User: A tryptophan sits on a strand of the site I'm studying, on the NIF system FeS cluster assembly NifU C-terminal domain-containing protein from a Thermoprotei archaeon.

The target: MRPNNCKASYGDRYEKNRASPNIMDALREKIERAIDIYNRYRAPEAIASLISIDNKKVIIKFKGPFCVGCGISDWIEDFKYVLLEEFGMDTEIMELKEVRNEDSRWIIAIFKLLNP

My starting nanobody: QVQLVETGGGLVQPGGSLKLSCAASGSLSSFDVVGWYRQAPGKQRELVATMSDDGGINSEDSVKGRFTISRDNAKNTVYLQMNSLKPEDTAVYYCNALDLTGDAQEYWGQGTQVTVSS

In silico complex, binder last:
Amino acid sequence: MRPNNCKASYGDRYEKNRASPNIMDALREKIERAIDIYNRYRAPEAIASLISIDNKKVIIKFKGPFCVGCGISDWIEDFKYVLLEEFGMDTEIMELKEVRNEDSRWIIAIFKLLNP
Amino acid sequence: QVQLVETGGGLVQPGGSLKLSCAASGSLSSFDVVGWYRQAPGKQRELVATMSDDGGINSEDSVKGRFTISRDNAKNTVYLQMNSLKPEDTAVYYCNALDLTGDAQEYWGQGTQVTVSS
């Protein structure tokens, strides 16, 4: 059996990813497309929007009637599966937070990028 | 309670520049996300640019290359440098900060008017 020893320099890539807006633009485009897919299936019960993105995590806002129902985490995990199935992006949900607002409720979800 | 105060808005001709400032009453470095949103008359408030605590930037496509978000943690201030302004950039610009420690808290400033007109 042959060993698999192909290696690339990842240190420079990490530094360049942080400083390379074209790579972040491509990542953002995939996230925006995932949001469109999610919203097509889940709106108006849950509507996702992009808050923030960097090379380690994505922060998504979820708003809608789902916030007062059962199974809030399942609605958020549906977005994780859209990322995986449509774009091959494996993530871990690090946090789910309800934001306090007098007029409405929404959920902030932090997705850690496992395969950036 | 954190307060955010925007300054730097005004009237400018097309092609001009403005720099918005947002002073925070607390430590800016404690927020997970800081950013700028805008609301034009008759429209919903929309994201313009955000910056994560790790320095990741998300900007609306129509402002990329023209608007630059930055911050100075020592001065507890977030900036939006706006170049090559167009009439469609006319809006009230709001500073926003998101604190995800403990119970999540979202903070908004009062807004500053930017008008791009000949």
């Amino acid at each position: 059996m042959r060993p698999n020893n192909c290696k690339a320099s990842y240190g420079d890539r990490y530094e360049k990813n942080r400083a390379s807006p074209n790579i972040m633009d491509a990542l953002r485009e995939k996230i925006e497309r995932a949001i469109d897919i999610y919203n097509r299936y889940r709106a108006p019960e849950a509507i996702a929007s992009l808050i923030s993105i960097d090379n380690k995590k994505v922060i998504i806002k979820f708003k809608g009637p789902f916030c007062v129902g059962c199974g809030i985490s399942d609605w958020i995990e549906d977005f994780k599966y859209v990322l995986l199935e449509e774009f091959g992006m494996d993530t871990e949900i690090m946090e789910l937070k309800e934001v306090r607002n007098e007029d409405s409720r929404w959920i902030i979800a932090i997705f850690k990028l496992l395969n950036p | 309670q954190v307060q955010l105060v925007e300054t730097g808005g005004g009237l400018v001709q097309p092609g001009g520049s403005l720099k918005l400032s947002c002073a925070a009453s607390g430590s800016l470095s404690s927020f997970d996300v800081v950013g700028w949103y805008r609301q034009a008359p008759g429209k919903q408030r929309e994201l313009v640019a955000t910056m994560s605590d790790d320095g990741g930037i998300n900007s609306e496509d129509s402002v990329k290359g023209r608007f630059t978000i930055s911050r100075d943690n020592a001065k507890n201030t977030v900036y939006l440098q706006m170049n090559s302004l167009k009439p469609e950039d006319t809006a009230v610009y709001y500073c926003n900060a998101l604190d995800l420690t403990g119970d999540a808290q979202e903070y908004w400033g009062q807004g500053t008017q930017v008008t791009v007109s000949s």

How do they meet?

Expert: That tryptophan, target W106, lies against the binder's CDR3, as do target K97 and V99. CDR1 and CDR2 cover the strand around target I51. Numbering runs sequentially along each chain, not by an antibody scheme. Every structure and binding effect here is computed rather than measured.

User: Say whether V33I+L98I+Q105Y raises binding.

Expert: It does, by prediction, and becomes the best design so far. In CDR1, I33 keeps target I51 and trades target S52 for the more hydrophobic I59. In CDR3, I98 settles against target W106. Where Q105 had no stable partner, Y105 lies on target R100 and N101 and hydrogen-bonds to the E102 backbone. Binder A104 and E106 also gain backbone bonds with target R100. Together these gains seem to outweigh a lost salt bridge to target K57 and lost packing on I110.

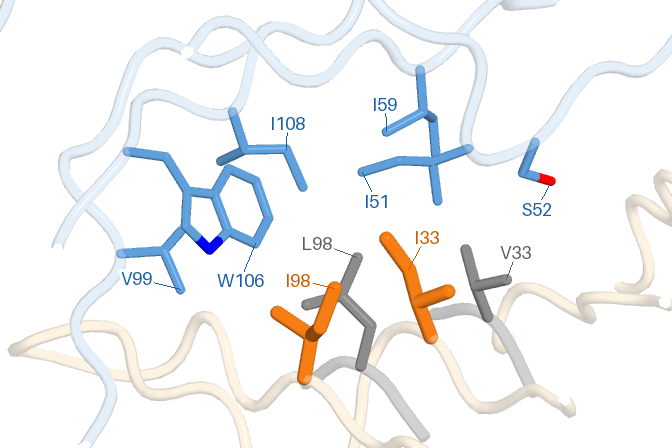
V33I and L98I near target I51, I59 and W106, with old side chains gray, new ones orange and target residues blue. Here and below, any dashes link polar atoms that lie close in one sampled model; some don't hold up in repeat predictions, and the text doesn't count them.

User: Is T50I+E106D likely to be harmful to binding?

Expert: Yes, likely very harmful, and the binder cannot be placed reliably. Binder T50 hydrogen-bonded to the target I51 backbone, and E106 to target N101 and W106. Isoleucine lacks the hydroxyl and aspartate has less reach, so either could be responsible.

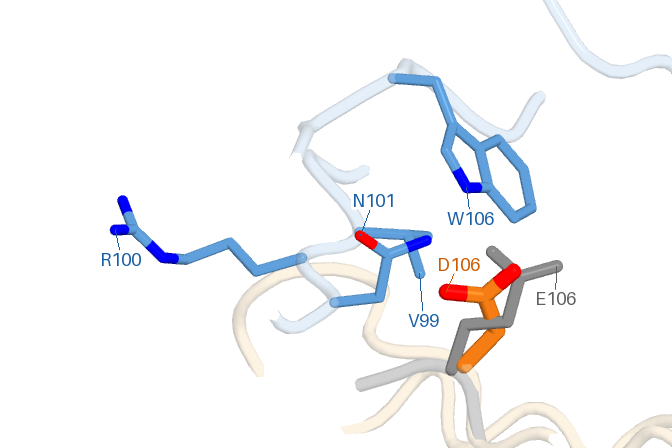
E106D laid onto the earlier pose, near target N101 and W106.

User: Assume G56R+N58Y+G102P were introduced. Is binding predicted to drop?

Expert: Yes, it's predicted to drop. R56 gains a salt bridge with target D54 but approaches the like-charged target K56, and binder D54 loses its bridge to target K57. Y58 gives up asparagine's bond to the target I51 backbone, and P102 loses glycine's backbone bond to target K97. The lost polar contacts may cost more than the new one repays.

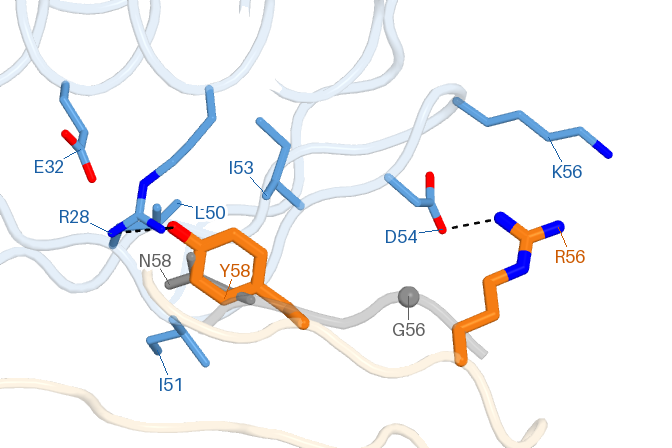
N58Y and G56R near target R28, I51, D54 and K56.

User: Does T50W+T101R+G102E impair binding?

Expert: Yes, predicted binding is severely impaired, with no trustworthy pose. Tryptophan may be too bulky where T50 met the target I51 backbone, and glutamate may disturb the loop where G102 bonded to target K97. Binder T101 had little contact to lose.

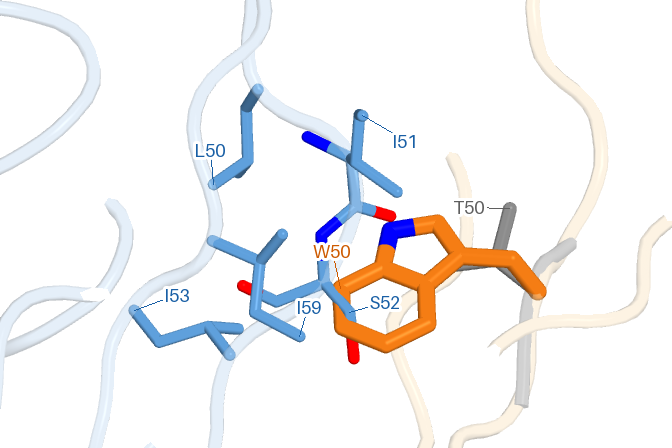
T50W overlaid on the earlier pose, near target L50, I51 and I53.

User: Evaluate the effect of D54E+E106L on affinity.

Expert: Predicted affinity decreases. Binder E54 keeps aspartate's contacts, including the salt bridge with target K57. L106 rests on target R100 and W106, and neighboring packing grows, but the hydrogen bonds to target N101 and W106 vanish, along with the backbone pairing to R100. Hydrophobic contact seems a poor substitute for that network.

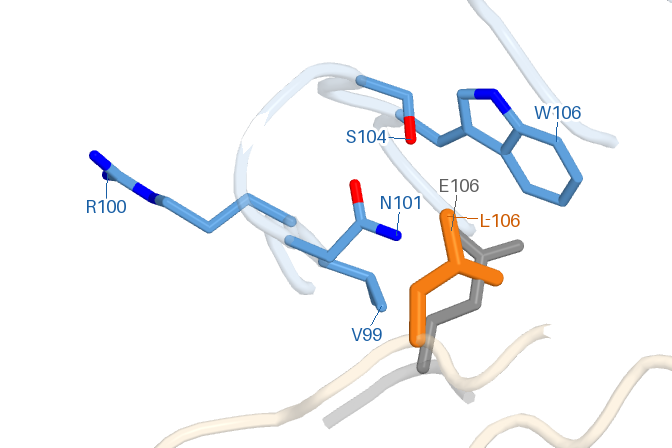
E106L near target R100, N101 and W106, with the old binder laid onto the new pose.

User: Would N58T hurt how this binder sticks?

Expert: No, it's predicted to help, and it joins the best design so far. In CDR2, N58 hydrogen-bonded to target R28 and the I51 backbone. T58 instead bonds to the target I53 backbone and nestles against target S52 and I53. A compact side chain with a hydroxyl apparently suits this strand, even though binder D61 loses its salt bridge with target R28.

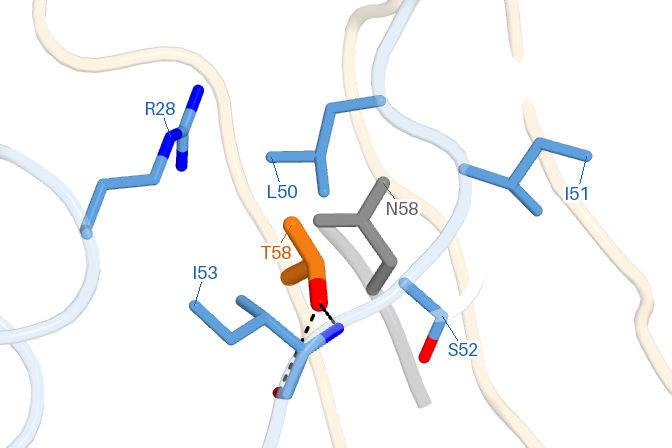
N58T beside target R28, I51, S52 and I53.

User: Say whether D32N+I33V+D54G raises binding.

Expert: It doesn't; it lowers predicted binding, and the pose shifts. The smaller V33 no longer reaches target I59, G54 cannot form the salt bridge with target K57, and binder Y105 lets go of target N101 and E102. Binder position 32 has no lasting contact either way, so the other mutations are likelier causes.

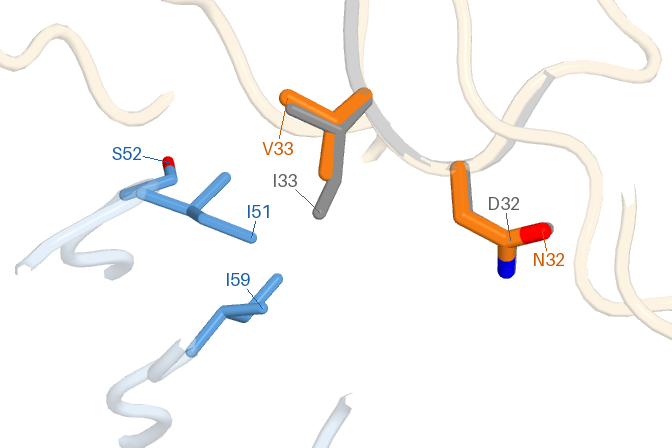
I33V and D32N with target I51, S52 and I59, the old binder laid onto the new pose.

User: Is E106A likely to be harmful to binding?

Expert: Yes, likely very harmful; this mutation alone leaves no dependable pose. Alanine could in principle keep the backbone pairing with target R100, but it cannot replace glutamate's hydrogen bonds to target N101 and W106, and offers the tryptophan little surface. That suggests the glutamate side chain anchors CDR3.

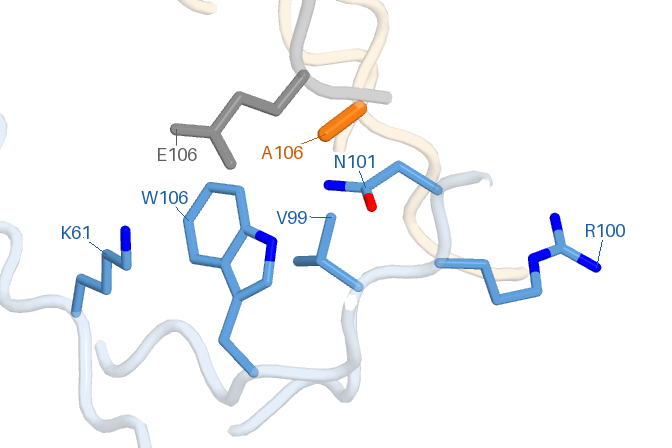
E106A near target R100, N101 and W106.

User: Assume T58I+I98V+T101K were introduced. Is binding predicted to drop?

Expert: Yes, it's predicted to drop sharply. I58 touches more of the target but, lacking a hydroxyl, loses the bond to the target I53 backbone. V98 still meets target W106 and K101 only grazes target K97, while binder A104 slips off that lysine. The lost hydrogen bond is a plausible cause, though this step doesn't isolate it.

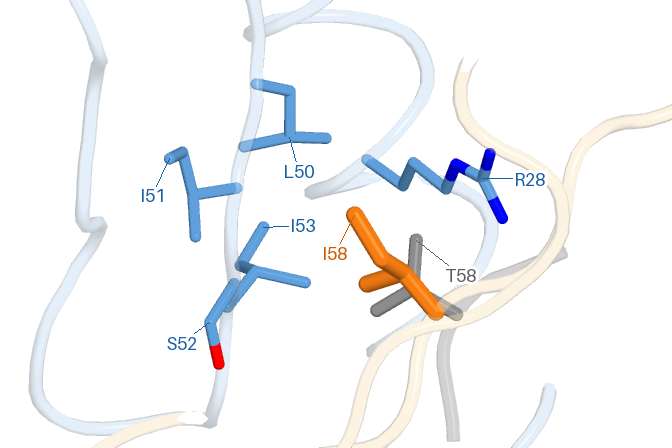
T58I beside target R28, L50, S52 and I53.

User: Does L100W+T101E+E106Y impair binding?

Expert: Yes, modelled binding is greatly impaired, and the binder's placement becomes uncertain. L100 fitted against target I108, where tryptophan may crowd, while T101 only brushed target K97. Replacing binder E106, with its bonds to target N101 and W106, could be enough by itself.

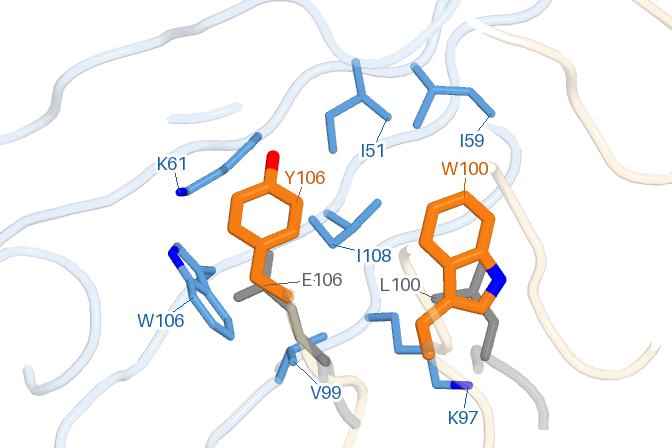
L100W and E106Y near target K97, W106 and I108.

User: Evaluate the effect of Y105S+E106D on affinity.

Expert: Computed affinity decreases steeply, and no convincing complex emerges. Serine cannot cover target R100 and N101 as the tyrosine ring did. Aspartate keeps glutamate's charge but may fall short of target N101 and W106. The two effects can't be separated.

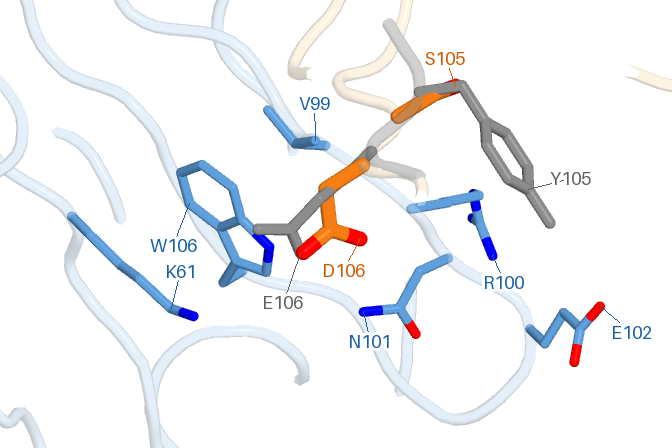
E106D and Y105S laid onto the earlier pose, near target R100, N101 and W106.

User: Would G56L+Y105F+E106I hurt how this binder sticks?

Expert: Yes, it's predicted to hurt badly, leaving the pose unresolved. Phenylalanine lacks the hydroxyl for bonding to the target E102 backbone, and isoleucine cannot make glutamate's side-chain hydrogen bonds. Binder G56 had no steady partner, so leucine's part is unclear.

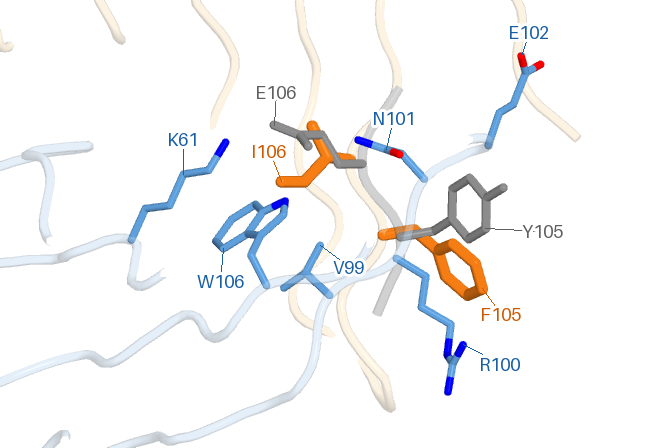
E106I and Y105F overlaid on the earlier pose, near target N101, E102 and W106.

User: Say whether S52T+G56A raises binding.

Expert: It does in the prediction, making this the best design so far. Both mutations add a methyl group in CDR2. A56 now rests against target D54, while binder T52 only skims target S52, as serine did, and I59. Filling a small gap may explain the gain, though neither mutation is tested alone.

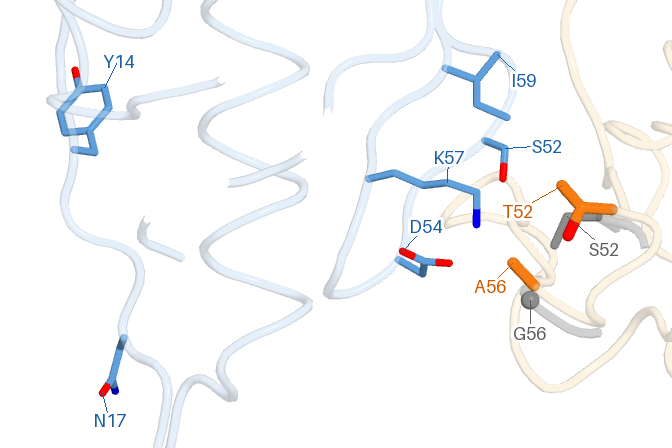
S52T and G56A near target S52, D54 and I59.

User: Is A104Y likely to be harmful to binding?

Expert: Yes, likely very harmful. Y104 keeps alanine's contacts with target K97, V99 and R100 and adds E98, but binder G102 loses its backbone bond to target K97. The ring may nudge the loop out of place, though the contacts hardly explain so large a fall.

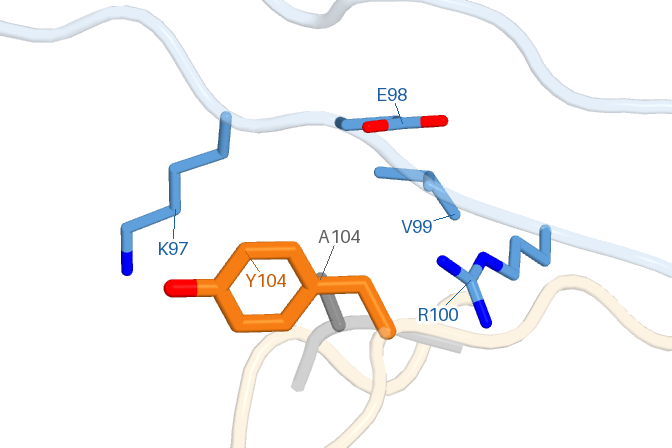
A104Y beside target K97, E98, V99 and R100.

User: Assume T50S+A56V+Y105M were introduced. Is binding predicted to drop?

Expert: Yes, it's predicted to drop a long way. S50 keeps the bond to the target I51 backbone, and V56 still meets target D54. M105 holds target R100 but loses N101 and E102, and binder D54 loses its bridge to target K57. A new salt bridge from binder E106 to target K61 apparently cannot compensate.

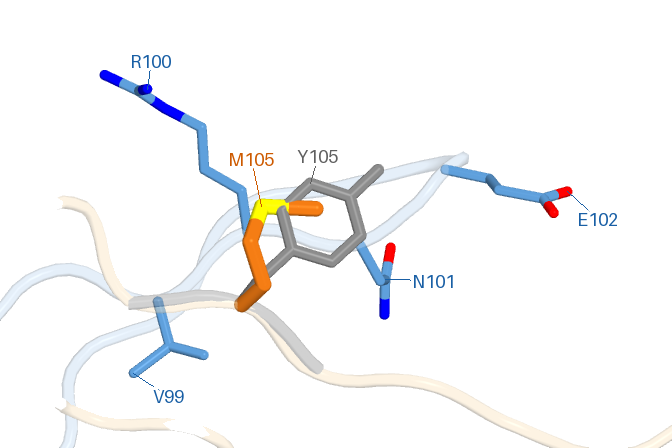
Y105M near target R100, N101 and E102.

User: Does T52P+G102S+A104I impair binding?

Expert: Yes, binding is expected to be badly impaired, with no reliable pose to inspect. Proline could distort CDR2. In CDR3, serine restricts the backbone where G102 bonded to target K97, and isoleucine adds bulk where A104 lay against target K97 and V99. Any of these might contribute.

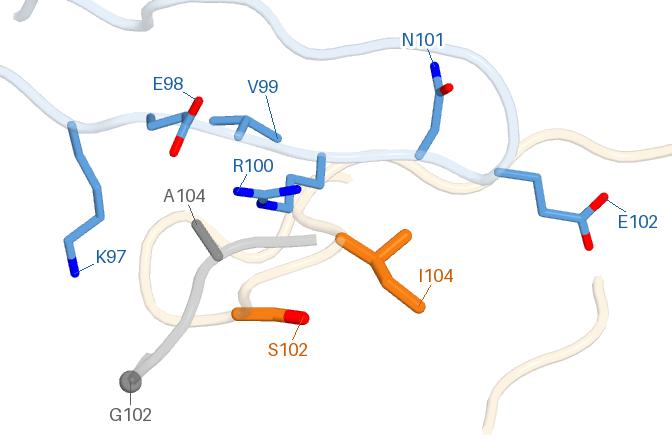
A104I and G102S laid onto the earlier pose, near target K97, V99 and R100.

User: Evaluate the effect of I57F+G102S+Y105W on affinity.

Expert: Predicted affinity decreases greatly, and the binding position is again uncertain. Binder I57 made only glancing contact with target I53. Serine may reshape the turn beside target K97, and tryptophan probably cannot reproduce tyrosine's bond to the target E102 backbone.

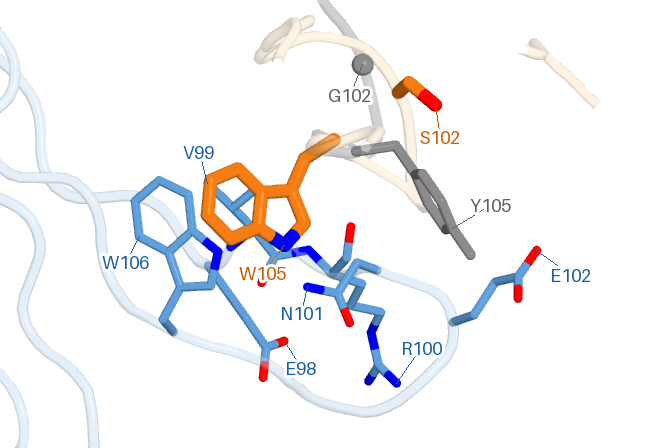
Y105W and G102S overlaid on the earlier pose, near target R100, N101 and E102.

User: Which design is best overall?

Expert: The one carrying V33I+S52T+G56A+N58T+L98I+Q105Y. It is predicted to bind far better than the start, with a confidently modelled interface.

Its sequence: QVQLVETGGGLVQPGGSLKLSCAASGSLSSFDIVGWYRQAPGKQRELVATMTDDGAITSEDSVKGRFTISRDNAKNTVYLQMNSLKPEDTAVYYCNAIDLTGDAYEYWGQGTQVTVSS

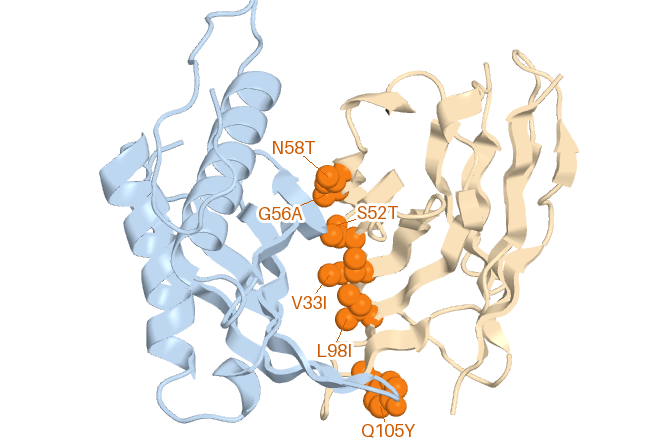
The final complex, with the target pale blue, the binder pale orange and the mutated side chains as orange spheres.

User: What does this target want from a binder?

Expert: The predictions favor hydrogen bonds to two stretches of target backbone, surrounded by close packing. Along target I51 to I53, they favor small hydroxyl-bearing side chains at binder 50 and 58. Nearby, binder I33 covers target I51 and I59, a small A56 meets target D54, and an acid at binder 54 pairs with target K57.

Along target K97 to E102, they favor glycine at binder 102, alanine at 104, and tyrosine's ring and hydroxyl at 105. Binder I98 and L100 supply hydrophobic contact with target W106 and I108, while binder E106 ties together target R100, N101 and W106.

The predictions argue against replacing that glutamate or putting a bulky residue at binder 104. Less directly, since those mutations come in combinations, they also disfavor changing binder G102 or Y105, or trading a hydrogen bond to the target backbone for extra hydrophobic bulk.